# Side-chain swaps in a minibinder against holo-[acyl-carrier-protein] synthase

The target is holo-[acyl-carrier-protein] synthase from Buchnera aphidicola subsp. Baizongia pistaciae.

Target sequence: MSILGVGIDILSILRIKRIIKNKLGTKFSQKILSNYELNILPNCKQNYTKFLANRFSVKEAASKALGTGIRNGLKFSDLELHHDKNGKPYLKFLKQAKKMLQAMNTKSTHVSLSDEKLYVCAIVIFED

Starting binder: DLPSVEEAEAMVDGDITKEEVDALIDKTLARLEKVHEEDDGSEEKKEDMDRLLDLLIILLRKNN

Structure prediction before any mutation:
Amino acid sequence: MSILGVGIDILSILRIKRIIKNKLGTKFSQKILSNYELNILPNCKQNYTKFLANRFSVKEAASKALGTGIRNGLKFSDLELHHDKNGKPYLKFLKQAKKMLQAMNTKSTHVSLSDEKLYVCAIVIFED
Amino acid sequence: DLPSVEEAEAMVDGDITKEEVDALIDKTLARLEKVHEEDDGSEEKKEDMDRLLDLLIILLRKNN
Repeated sequence: MSILGVGIDILSILRIKRIIKNKLGTKFSQKILSNYELNILPNCKQNYTKFLANRFSVKEAASKALGTGIRNGLKFSDLELHHDKNGKPYLKFLKQAKKMLQAMNTKSTHVSLSDEKLYVCAIVIFED
Repeated sequence: DLPSVEEAEAMVDGDITKEEVDALIDKTLARLEKVHEEDDGSEEKKEDMDRLLDLLIILLRKNN
């Protein structure tokens, strides 16, 4: 067993709040969220800002763990944040993201998220 | 002036400092605010906003 990739990201929530206050939230959401994530967006009324910040940060962390960042056909919407019934976060990898994960021969993925009033932090680890 | 999407991708990978990226983020947000306020529903304004959002997303990637 070895570590194939590690990615970490920290994001200022205030920047996400500014995007939403300027009525850019819908267009920003459409750029970074998968169809599944867009469909659950209305259920997170009080935490819309944190919803976007967490998903941006974890997807950025995942793209760093892949070694490429969000480029070369990899889109934010190709990554999808889910929670199990205990609330533990995990990612689903779609389209190009799935191909890249398979090309790395990844057997296990690990995700952790933390947020505070001003910041969101995410870490993603890939193992064989 | 603001970089193109392609120029921003190269900057994020390169030597640009967090301070320089933060300045570009501020400029991009200011431009987005203006484009949003001037939105007349035209395809030109929609394309401008889309391009600026792509730029913003690229710049936000350097924020760590």

Every structure here is predicted, and every binding verdict is computed from those structures rather than measured.

## Candidate 1: E9->Q

Each candidate is compared with its parent, the best design so far. This one neutralizes binder E9, in helix 1, which only grazes target R71. The swap leaves predicted affinity unchanged. Glutamine grazes R71 too, so the charge probably contributes little here. The starting binder remains the parent.

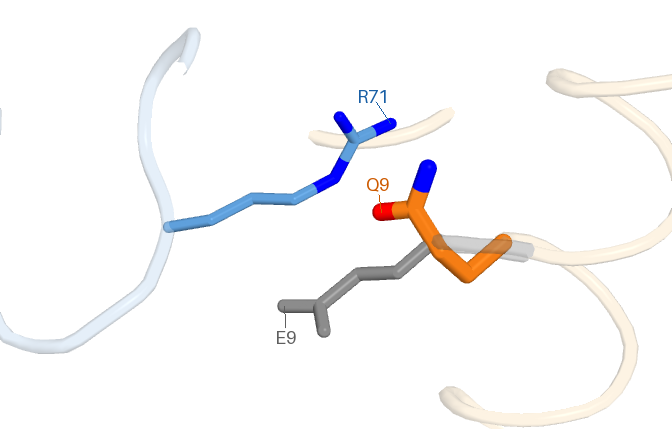
E9->Q beside target R71, with the old side chain gray, the new one orange and the target blue. These views use one predicted model apiece and draw its polar contacts as dashes; the text follows the consensus of the predictions, so the two can differ.

## Candidate 2: D13->N

Binder D13, also in helix 1, forms a salt bridge with target R71. The D13->N variant is predicted to bind about equally and is not kept. Neutral asparagine loses the bridge and only brushes R71, suggesting that this charge pair is dispensable.

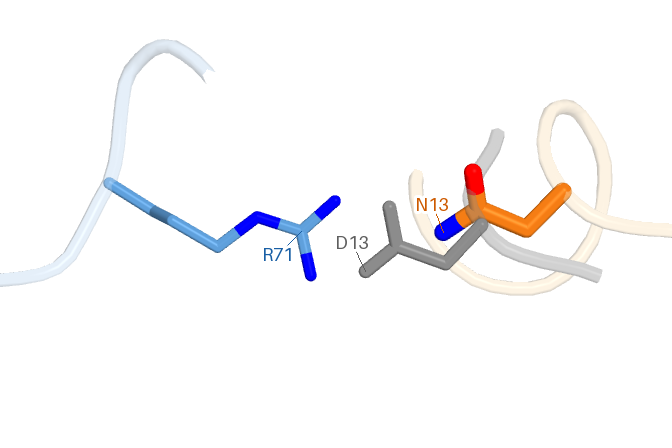
D13->N beside target R71.

## Candidate 3: D22->N

In helix 2, binder D22 pairs with the positive charge of target R15. With D22->N, the binder is a comparable predicted hit to the parent, which stays. Asparagine hydrogen-bonds to R15, perhaps making up for the lost salt bridge.

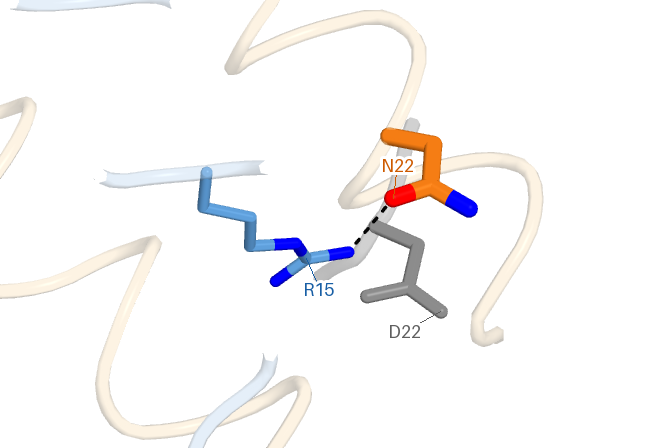
D22->N beside target R15.

## Candidate 4: L60->F

Binder L60, in helix 3, rests against target F28 and F56. Swapping in phenylalanine leaves modelled affinity about level, so leucine stays. The ring keeps both contacts and adds target R15 and I19. Touching more residues need not mean a better fit.

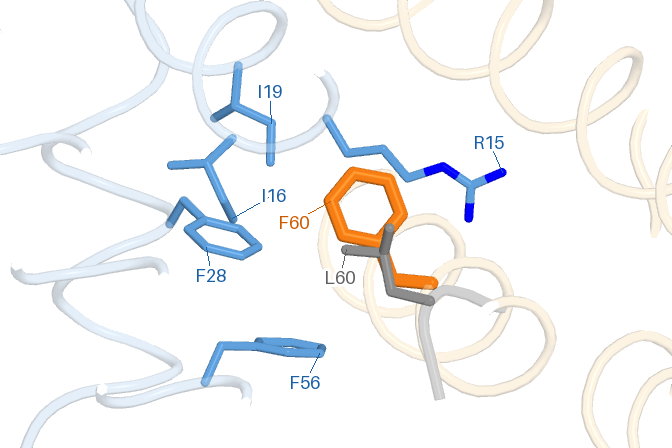
L60->F among target R15, I16, I19, F28 and F56.

## Candidate 5: T17->D

Binder T17 lies in a loop and makes no lasting contact with the target. The T17->D variant is expected to bind about as well as the parent and is set aside. Aspartate finds no partner either, which probably explains the tie.

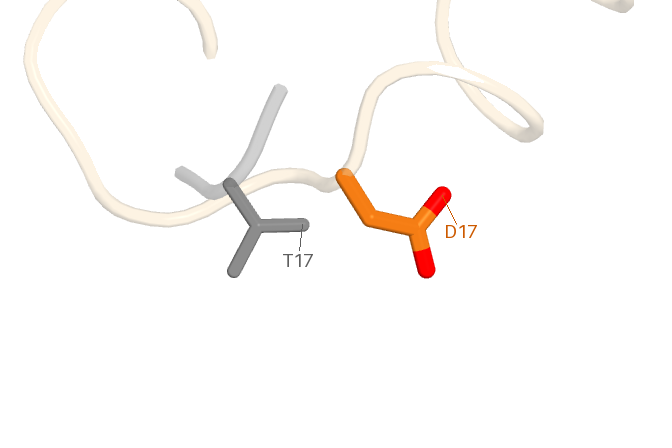
T17->D, with no target residue near enough to draw.

## Candidate 6: A30->D

Binder A30, in helix 2, just reaches target R18. The binder with A30->D is a comparable computed hit, and the parent stands. Aspartate does form a salt bridge with R18, but binder D26 and E33 already pair with that arginine, so another acid may be redundant.

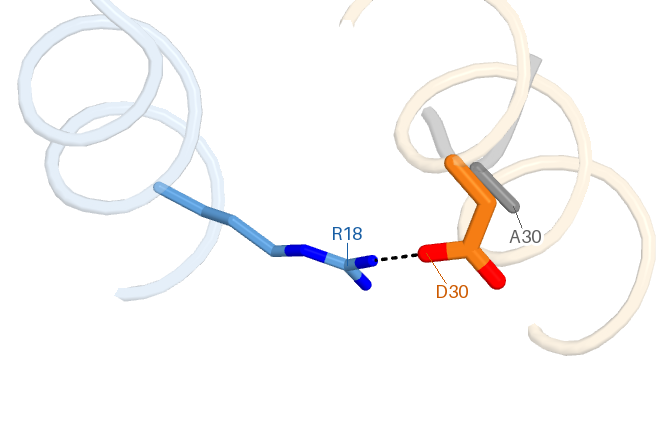
A30->D beside target R18.

## Candidate 7: L29->M

Binder L29, in helix 2, lies against target R18. Methionine here makes little difference to predicted affinity and is not adopted. Its flexible chain settles against target I19 and N22 instead, apparently an even trade.

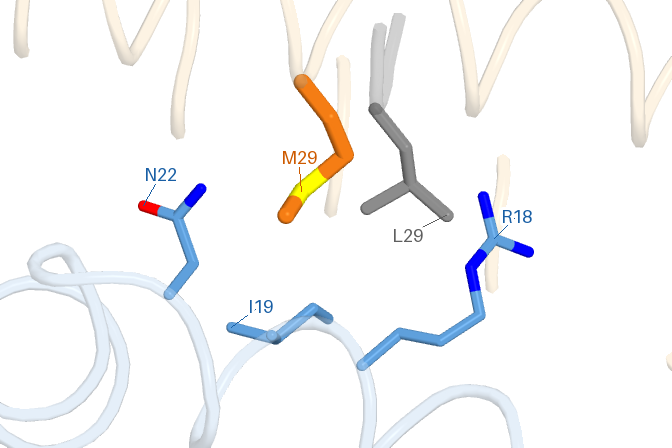
L29->M with target R18, I19 and N22.

## Candidate 8: L32->M

Further along helix 2, binder L32 meets L24 in a target loop. The L32->M variant is predicted to bind better and becomes the parent.

Methionine still meets L24, and the contacts change elsewhere. Binder D22 gains a salt bridge to target R18, while binder L29 and L53 reach target I19 and F28, respectively. Some packing is lost, including that of binder I57 against target F28. The unbranched side chain may let the helices seat more comfortably.

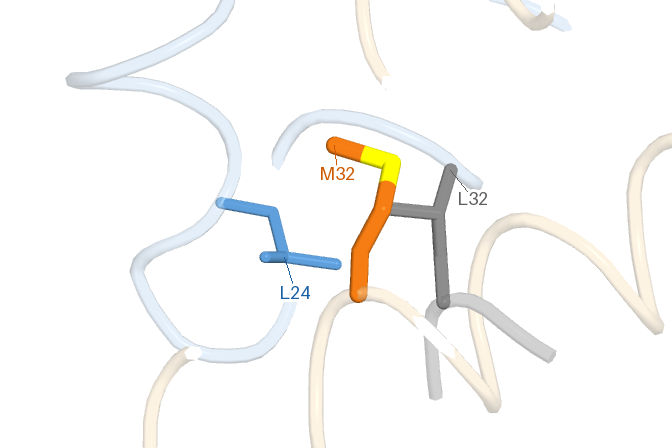
L32->M beside target L24.

## Candidate 9: I57->F

Binder I57, in helix 3, nestles among target K31, I32, F56 and F76. With I57->F, the binder is a weaker predicted hit than the parent, and the swap is dropped. The ring retains those neighbors and adds target F28. A hydrophobic residue suits this patch chemically, so the likely trouble is bulk.

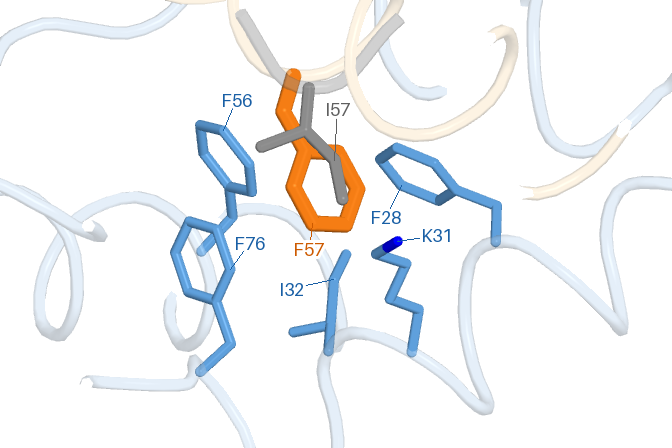
I57->F among target F28, K31, I32, F56 and F76.

## Candidate 10: L29->S

In the current parent, binder L29 covers target R18 and I19. Changing it to serine lowers computed affinity, so leucine stays. The small, polar serine loses both contacts and merely skims target L24. Since methionine is tolerated in candidate 7, the position seems to need a sizable hydrophobic side chain.

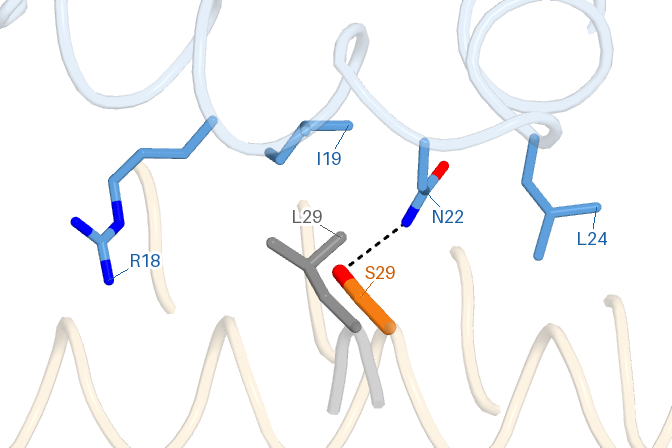
L29->S with target R18, I19, N22 and L24.

## Candidate 11: H36->Y

Binder H36, in helix 2, makes only glancing contact with target K23 and K27. The H36->Y variant is modelled to bind about equally and is not carried forward. Tyrosine lies against target K23, L24 and K27. That gain may be offset as binder E33 loses its hydrogen bond to target N22 and binder M49 leaves target K27.

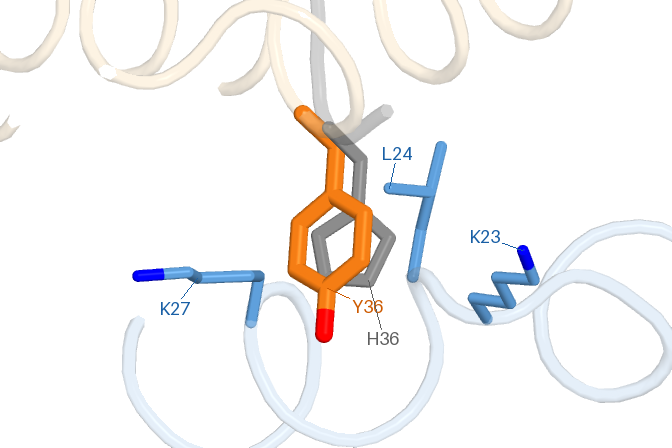
H36->Y with target K23, L24 and K27.

## Candidate 12: L56->A

Binder L56, in helix 3, leans on target I19. The binder with L56->A is a weaker predicted hit, so the parent is retained. Alanine's methyl group hardly reaches I19, and the lost hydrophobic packing probably accounts for the decline.

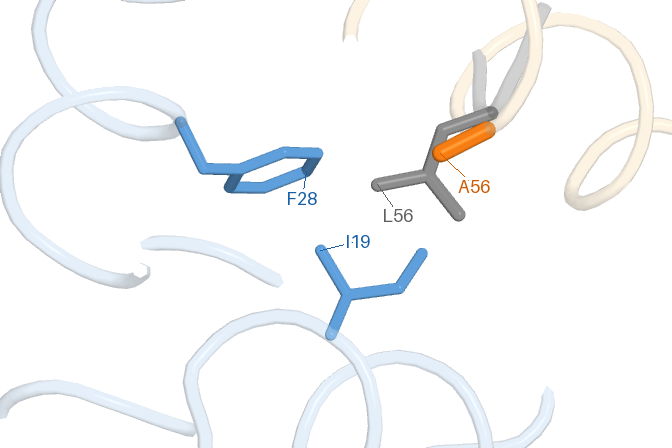
L56->A with target I19 and F28.

## Candidate 13: I57->A

This swap shortens binder I57, which touches target K31, I32, F56 and F76. It raises predicted affinity greatly, and A57 joins M32 in the parent.

Alanine keeps target F56 and F76 but releases K31 and I32, while binder E33 gains contact with target K23. At position 57, alanine thus beats isoleucine, which beats phenylalanine. That order suggests a tight space, where a small residue lets helix 3 sit closer to the target.

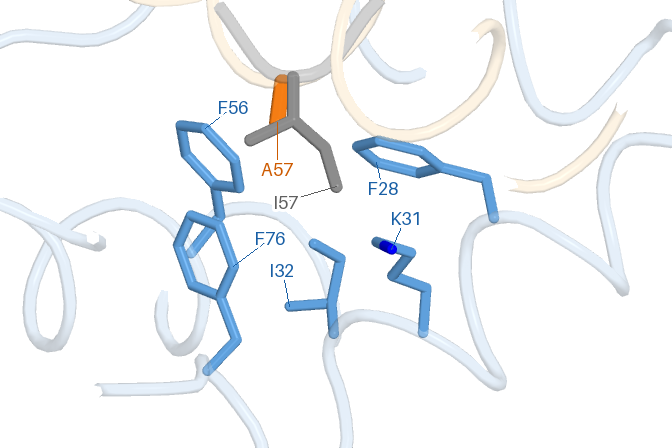
I57->A among target F28, K31, I32, F56 and F76.

## Candidate 14: L60->F

With M32 and A57 in place, binder L60 is surrounded by target L11, R15, I16, I19, F28 and F56. The L60->F variant is predicted to bind far worse and is discarded.

Phenylalanine loses target L11 and F28, and binder helix 2 loses packing against target R15 and R18. The same swap is neutral in candidate 4. Plausibly, the starting interface has slack for a ring and this snugger one does not. A swap's effect depends on the parent that receives it.

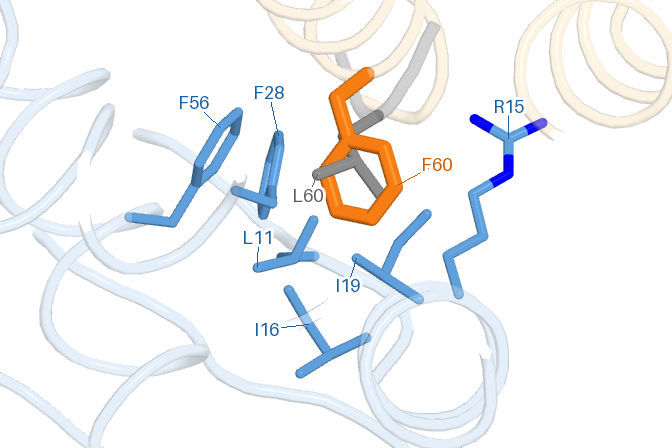
L60->F among target L11, R15, I16, I19, F28 and F56.

## Candidate 15: K18->D

This swap reverses the charge of binder K18, in helix 2, which lightly touches target R15. The binder with K18->D is a stronger predicted hit and becomes the parent. D18 engages R15 through both a salt bridge and a backbone hydrogen bond. Replacing a like charge with an opposite one beside this arginine is the likely benefit.

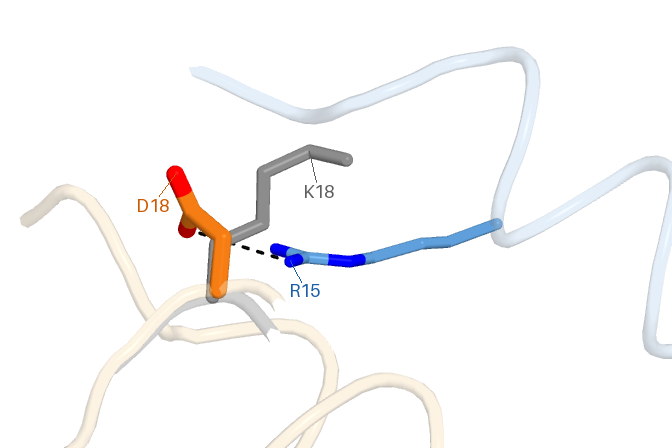
K18->D beside target R15.

## Candidate 16: D26->E

Binder D26, in helix 2, forms a salt bridge with target R18. Lengthening it to glutamate keeps expected affinity about the same, so aspartate stays. E26 preserves the bridge and also lies along R18, while binder D22 and I25 lose their packing there. Contact seems simply to be redistributed.

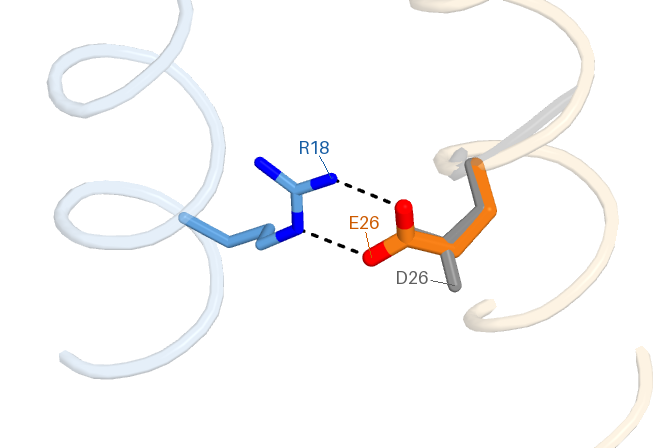
D26->E beside target R18.

## Candidate 17: D1->N

Binder D1, at the N-terminus, has no stable partner on the target. The D1->N variant is predicted to bind about equally, and the parent is unchanged. Asparagine likewise makes no lasting contact, so this position probably lies outside the interface.

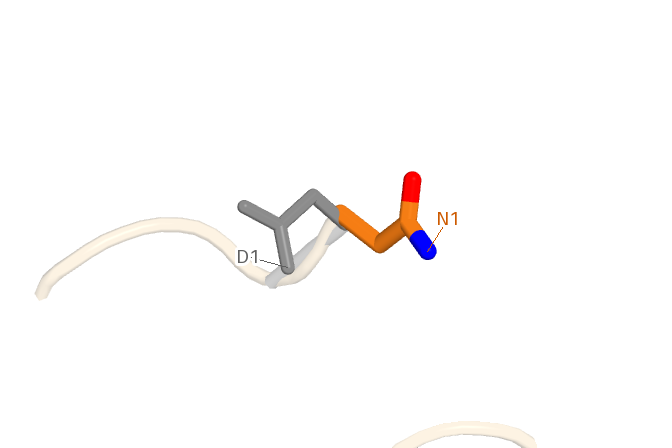
D1->N, with no target residue near enough to draw.

## The design with K18->D, L32->M and I57->A

Candidate 15 is the best overall. Its interface is modelled with confidence, and it is predicted to bind far better than the starting binder.

Final binder: DLPSVEEAEAMVDGDITDEEVDALIDKTLARMEKVHEEDDGSEEKKEDMDRLLDLLAILLRKNN

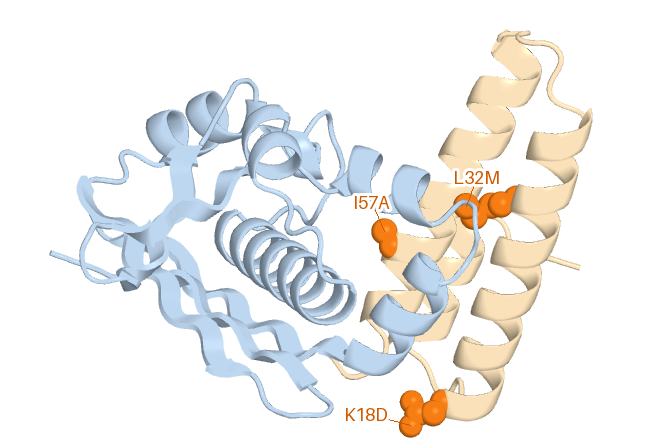
The whole complex, with the target pale blue, the binder pale orange and the side chains from K18->D, L32->M and I57->A as orange spheres.

## What this target wants from a binder

The predictions favor a carefully sized hydrophobic face against target I19, L24, F28, F56 and F76. On the binder, that means a small alanine at 57, leucines at 56 and 60, methionine at 32 and a sizable hydrophobic residue such as leucine at 29.

Around that face, they favor acids opposite the target's basic residues, most clearly binder D18 against target R15. Binder D22 also pairs with R15, though asparagine is tolerated there in the starting design. Binder position 26 accepts either acid against target R18. Binder D50 and D54 pair with target K31, but no swap tests them.

Extra contacts from binder positions 30 and 36 bring no predicted gain. The predictions argue against trimming L29 or L56, leaving lysine at 18, putting bulk at 57, or placing phenylalanine at 60 once M32 and A57 are present.